Side-chain swaps in a minibinder against an Actinoplanes RNA 2',3'-cyclic phosphodiesterase

Target sequence, possibly one domain of the enzyme: MSLFVAIFPPEDVRRDLASSVPGIRSRADKWHVTLAFLGDADPALVAPALGQASLGDPFTLRLTGGGRFRSVVWAGLGGDVASLGALRDRVVGCLAGFPIDDRDFQPHLTVSYRYSASILNGLADYAGPEWWVRGVSLVRSAEGTYSRIGEWTLP

Starting binder, 92 residues: GVTIAELDDYFDRWEEMADADSLLAYQAANALSILRDVLLAAQAGRSSGDVSASLEFDSERGIYVLTVETPRETTIFELDADGNLLRKIVRR

Predicted complex (target, then binder):
Amino acid sequence: MSLFVAIFPPEDVRRDLASSVPGIRSRADKWHVTLAFLGDADPALVAPALGQASLGDPFTLRLTGGGRFRSVVWAGLGGDVASLGALRDRVVGCLAGFPIDDRDFQPHLTVSYRYSASILNGLADYAGPEWWVRGVSLVRSAEGTYSRIGEWTLP
Amino acid sequence: GVTIAELDDYFDRWEEMADADSLLAYQAANALSILRDVLLAAQAGRSSGDVSASLEFDSERGIYVLTVETPRETTIFELDADGNLLRKIVRR
Repeated sequence: MSLFVAIFPPEDVRRDLASSVPGIRSRADKWHVTLAFLGDADPALVAPALGQASLGDPFTLRLTGGGRFRSVVWAGLGGDVASLGALRDRVVGCLAGFPIDDRDFQPHLTVSYRYSASILNGLADYAGPEWWVRGVSLVRSAEGTYSRIGEWTLP
Repeated sequence: GVTIAELDDYFDRWEEMADADSLLAYQAANALSILRDVLLAAQAGRSSGDVSASLEFDSERGIYVLTVETPRETTIFELDADGNLLRKIVRR
């Protein structure tokens, strides 16, 4: 069981990626951009800490390009990446009292834990639709299921 | 030893169960990929160099044991039947 803070792209963005880059086997409803990984932290303590902060204004993102961390293949982020970085900084700042498995921020959306040259090549020229980031989710991951146990709207 | 087909089936189950974007999940994924490369080399009659790897089920503990050995260290990942990482052990 683990806890993390993330952005989830909407269904139309997920559908565009899935239809444009064949061969991705991961579940599109689990695709996300991780802002902070909290491990086994207590959600009852984390949720109030997030609720006390201003997380900034809404901004737009798109999925574009791709890359890899050794065998892990991911879609890249474009659009207002400066605001994405600022949002992540505010989230981490709110959670300063928690053990965060979180180093340099390299925004990405993991599509495969297994290397695939085909997927990586398909991502290279991929440019997806823009979407508005209007909130962040606190997610509990257990037994292969994500439960969104808290959500905070950007004003 | 496991076949490539058995490993791919296990990898599918593991990937569905893996925690989001944790360092340990990435390390386990890389270790599974190294195992796959070792099995492919063996299938092709090629040496995998100084790297060996295995995935075995420990029926007494009800867990999978994924081992990657290099000349510098041995890394062991203990995974439950559902693919959750229970612990990582490094021996030098």

The site centered on the target's strand residues Phe4, Thr34, Phe37 and Thr110 and loop residues His32 and His108. Around them lay Tyr113, a nonpolar patch at Phe69 and Val72, and several arginines. The binder met this surface with its first two helices and the loop between them. All structures and effects here were computed by predicting and rating the interface, and none was measured.

Round 1 made the swap R36Q in the binder's second helix, where Arg36 had no steady contact with the target. The swap was computed to be unfavorable, and the starting design remained the running best. The variant could not be placed reliably on the target, a result the contacts did not explain.

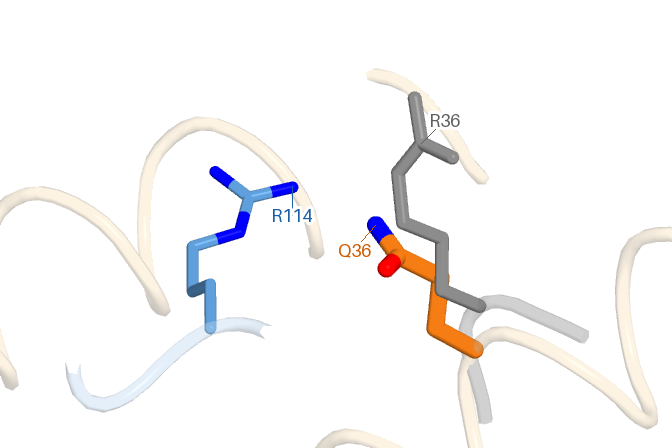
R36Q near target Arg114, with the old side chain in gray, the new one in orange and target residues in blue. Dashes in these pictures mark polar contacts in a single prediction; the discussion ignores those that don't recur across predictions.

Round 2 combined E16W, D21H, S22W and N30L. In the first helix, Glu16 had a salt bridge to target Arg27 and a backbone hydrogen bond to Lys30. In the loop, Asp21 hydrogen-bonded to the target's His32, Thr34, Thr110 and Tyr113, and Ser22 lay against Phe37. Asn30, in the second helix, touched target Arg70 and hydrogen-bonded to Ser71. The set was computed to be strongly unfavorable and was dropped. No dependable binding mode emerged. Bulkier groups may have disrupted the polar contacts, but no one swap could be blamed.

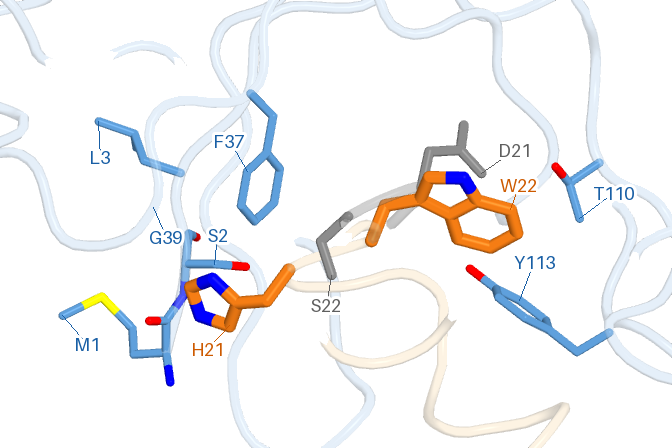
D21H and S22W laid onto the earlier design's pose, with target residues including Phe37, Thr110 and Tyr113.

Round 3 brought M17N in the first helix and L24M, Y26I and I34L in the second. Met17 rested on target Glu143, Leu24 had no lasting partner, and Ile34 grazed target Arg70. Tyr26 packed against the target's Phe69, Val72 and Tyr113 and hydrogen-bonded to His108 and Thr110. Together the swaps were computed to be favorable, giving a new running best. Ile26 kept the contact with Phe69, Asn17 only brushed the target, and Met24 and Leu34 held no steady contacts. Binder Ala20 moved from target His32 to Phe37, while binder Asp21 gained packing on His108 and a backbone bond to His32. The smaller residue at 26 may have let the loop settle, though no swap was isolated.

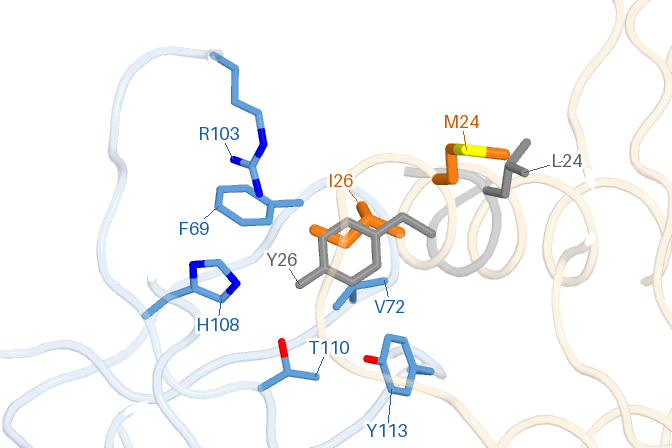
Y26I and L24M with target Phe69, Val72, Arg103, His108, Thr110 and Tyr113.

Round 4 tried E15P in the first helix. Glu15 packed on target Tyr113, hydrogen-bonded to its backbone and paired with Arg114. Proline was computed to be highly unfavorable and was not kept. The binder's placement became uncertain, probably because proline both removed the carboxylate and strained the helix.

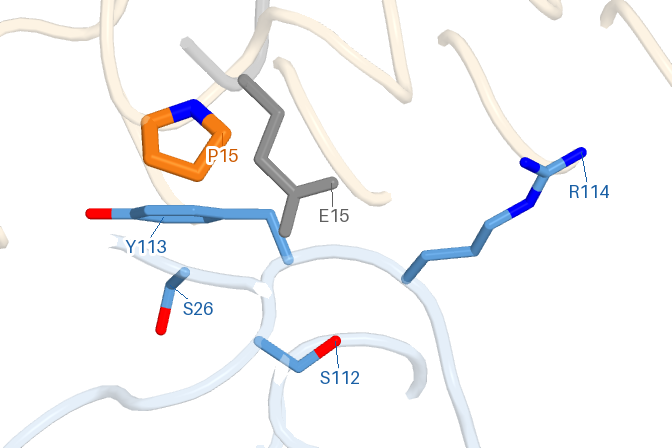
E15P with target Ser26, Ser112, Tyr113 and Arg114.

Round 5 tested D12H, a turn earlier, where Asp12 formed a salt bridge with target Arg114. This was computed to be unfavorable, leaving the running best unchanged. His12 merely grazed target Arg25, and binder Leu23 lost its contact with Arg103. A mostly neutral histidine was likely a poor substitute for an acid beside arginines.

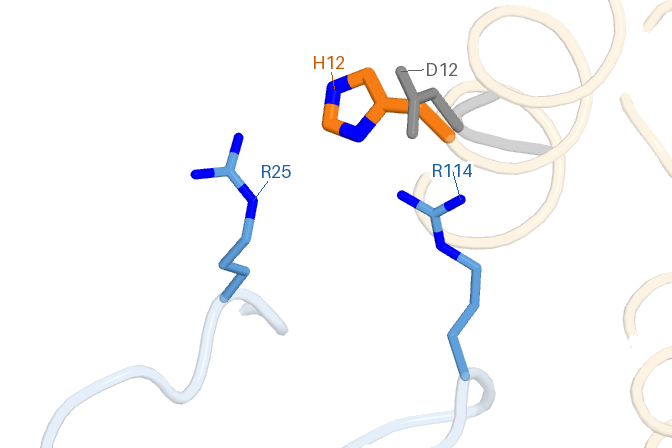
D12H with target Arg25 and Arg114.

Round 6 made the loop swap A18V. Ala18 had only glancing contact with the target's Lys30, Tyr113, Ser141 and Tyr146. Valine was computed to be favorable and joined the running best. It packed against Tyr113, and binder Asp21 gained a hydrogen bond to that tyrosine while losing its packing on His108. The added methyl groups probably filled space beside the aromatic ring.

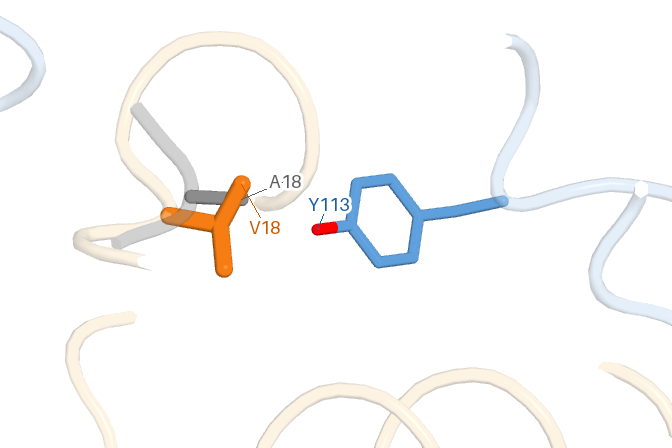
A18V with target Tyr113.

Round 7 applied R36Q to the updated running best, in which Arg36 still lacked a steady target partner. The swap was computed to be unfavorable, so arginine stayed. Gln36 hydrogen-bonded to target Arg114 and binder Asp8 gained a salt bridge to it, but binder Glu15 lost its own. The new partners may not have made up for that pairing.

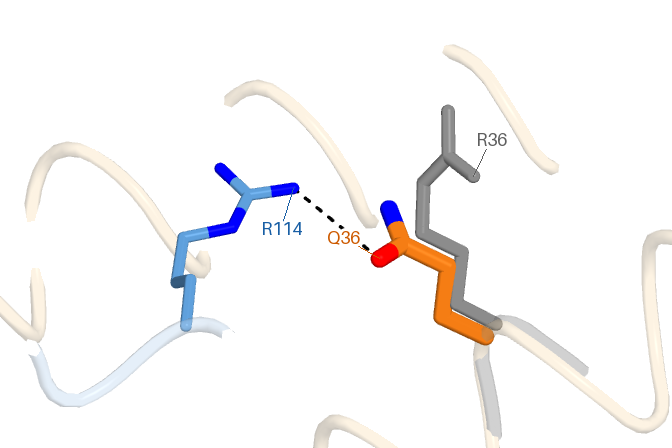
R36Q with target Arg114.

Round 8 introduced L23D at the start of the second helix, where Leu23 leaned on target Arg103. The change was computed to be favorable and was carried forward. Asp23 packed against the target's Asp101 and Arg103 and formed a salt bridge with the arginine. That attraction apparently outweighed the like charge of nearby Asp101. Aspartate also tends to suit the first turn of a helix.

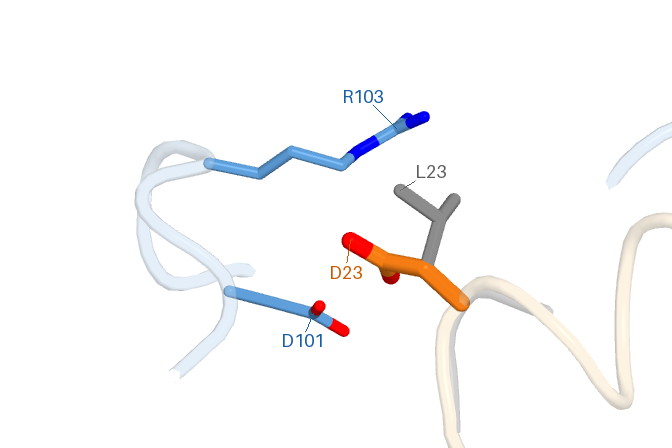
L23D with target Asp101 and Arg103.

Round 9 examined I26K, replacing an isoleucine that sat against target Phe69 and Val72. Lysine was computed to be strongly unfavorable and was discarded. It kept those contacts and hydrogen-bonded to target His108, but binder Asp21 lost its backbone bonds to His32 and Thr34. A long, charged side chain probably fit poorly here and disturbed the neighboring loop.

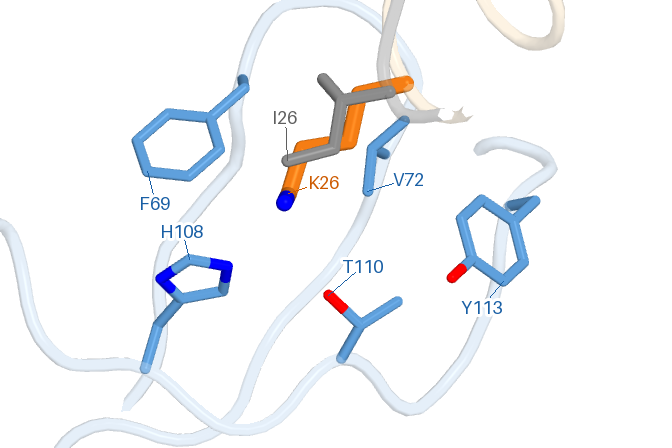
I26K with target Phe69, Val72, His108, Thr110 and Tyr113.

Round 10 made T70S in the binder's second strand, where Thr70 had no regular contact with the target. The swap was computed to be unfavorable, and threonine was retained. Serine had no such contact either, so the interface offered no explanation. Threonine's greater preference for strands may have mattered.

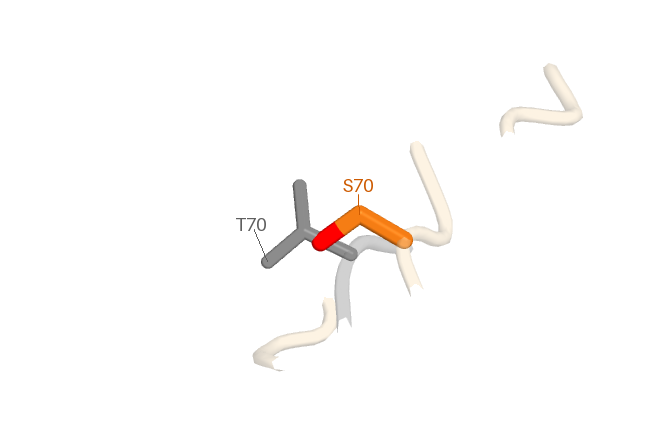
T70S, with no target residue close enough to draw.

Round 11 combined D8N, D19Y, D21S and N30S. Asp8, in the first helix, brushed target Arg114. In the loop, Asp19 hydrogen-bonded to the target's Ser2 and Ser141 and, through its backbone, Tyr146. Asp21 bonded to the target's His32, Thr34, His108, Thr110 and Tyr113. Asn30 touched target Arg70 and bonded to the backbone of Phe69 and Ser71. Computed to be very unfavorable, the combination was set aside. It yielded no trustworthy arrangement of the complex. Losing the loop's hydrogen bonds was a plausible cause, but the swaps could not be separated.

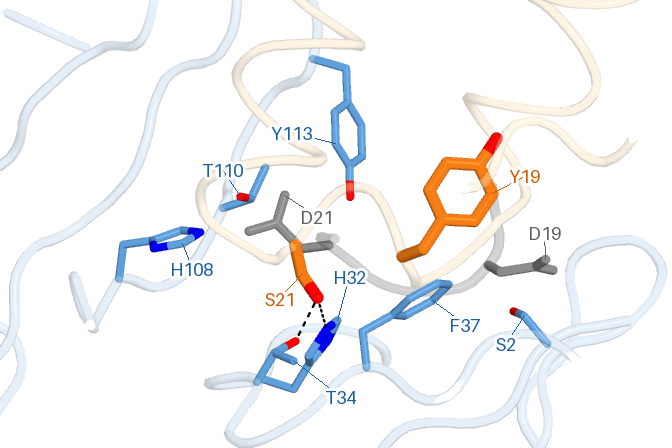
D21S and D19Y with target residues including Ser2, His32, Thr34, His108 and Thr110.

Round 12 tried D82A in a binder loop, where Asp82 had no steady target contact. The effect was computed to be about neutral, and the running best kept its aspartate. Alanine found no partner either, as expected for a position away from the interface.

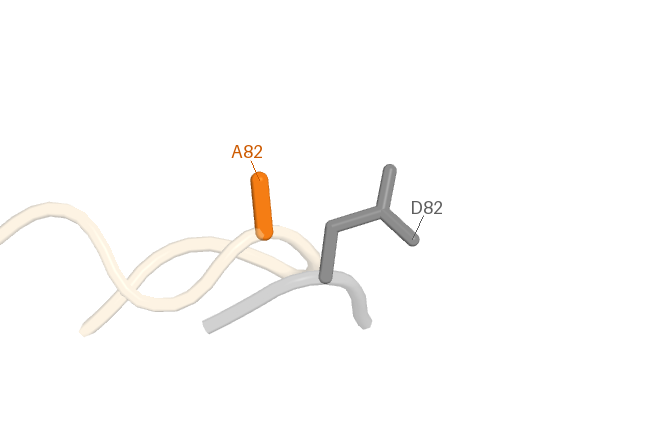
D82A, with no target residue within drawing range.

Round 13 returned to the interface loop with A20D. Ala20 nestled against target Phe4 and Phe37. Aspartate was computed to be sharply unfavorable and was not adopted. It kept both aromatic contacts and hydrogen-bonded to target His32 and Thr34, but binder Asp21 lost its backbone bonds to those same residues. The larger side chain likely crowded its neighbor while placing a charge against nonpolar rings.

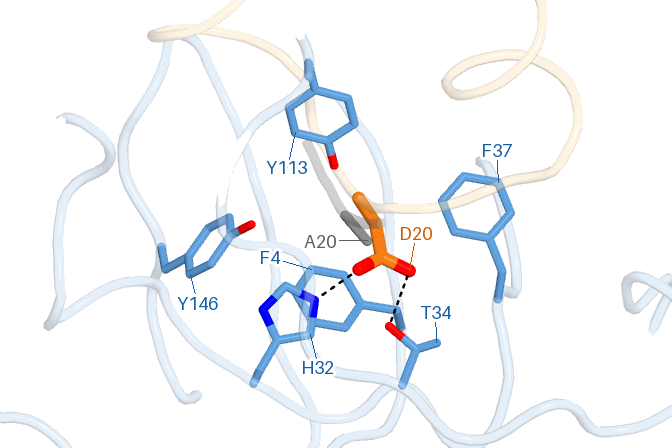
A20D with target Phe4, His32, Thr34, Phe37, Tyr113 and Tyr146.

Round 14 made V18A, restoring the original residue where Val18 packed on target Tyr113. The reversal was computed to be unfavorable, so valine remained. Ala18 only skimmed the target's Lys30, Ser141 and Tyr146, and binder Asp19 lost its backbone bond to Tyr146. This agreed with round 6 in suggesting that packing on Tyr113 needed more than a methyl group.

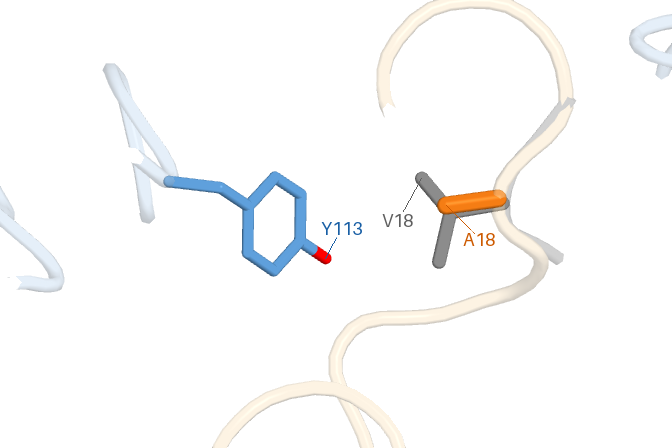
V18A with target Tyr113.

Round 15 tested A20V, at the alanine lying against target Phe4 and Phe37. This swap was computed to be strongly unfavorable, and the running best stood. Val20 touched both rings, but binder Asp23 lost its salt bridge to target Arg103. With a nonpolar replacement faring badly as well as an acidic one, limited room was the likeliest shared cause.

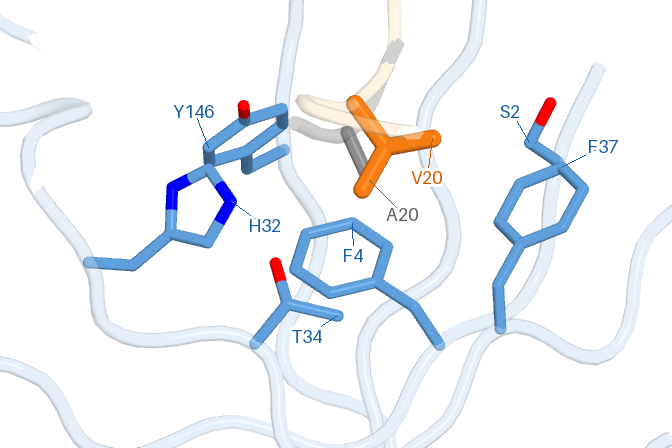
A20V with target Ser2, Phe4, His32, Thr34, Phe37 and Tyr146.

The best design overall came from round 8 and carried M17N, A18V, L23D, L24M, Y26I and I34L. It was computed to be far more favorable than the start, with a confidently predicted interface.

Final binder: GVTIAELDDYFDRWEENVDADSDMAIQAANALSLLRDVLLAAQAGRSSGDVSASLEFDSERGIYVLTVETPRETTIFELDADGNLLRKIVRR

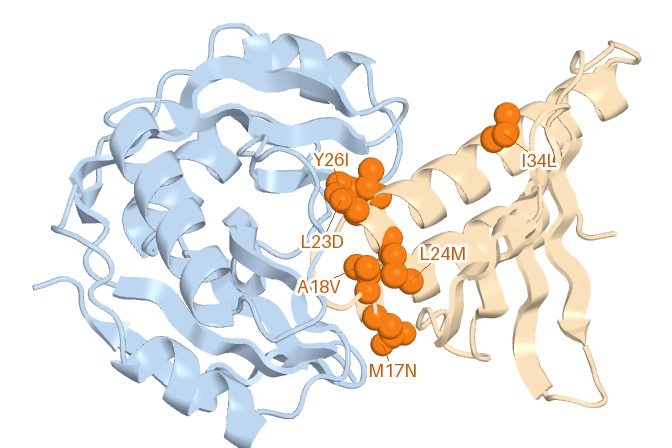
The whole final complex, with the target in pale blue, the binder in pale orange and side chains that differ from the start as orange spheres.

The predictions favored a closely fitted binder loop: valine at 18 against target Tyr113, and a small alanine at 20 against Phe4 and Phe37. Aspartates at binder 19 and 21 supplied the loop's hydrogen bonds, and Asn30 bonded to the target backbone at Phe69 and Ser71, though these were changed only in groups. Acids were favored facing the target's arginines, with binder Asp12 and Glu15 at Arg114 and Asp23 at Arg103. Binder Phe11, Trp14 and Ala29, never varied, also packed on Tyr113, and a nonpolar Ile26 suited target Phe69 and Val72. The predictions argued against enlarging binder position 20, lysine at 26, proline at 15 and histidine at 12. They also favored keeping binder Arg36 and Thr70, although neither steadily touched the target.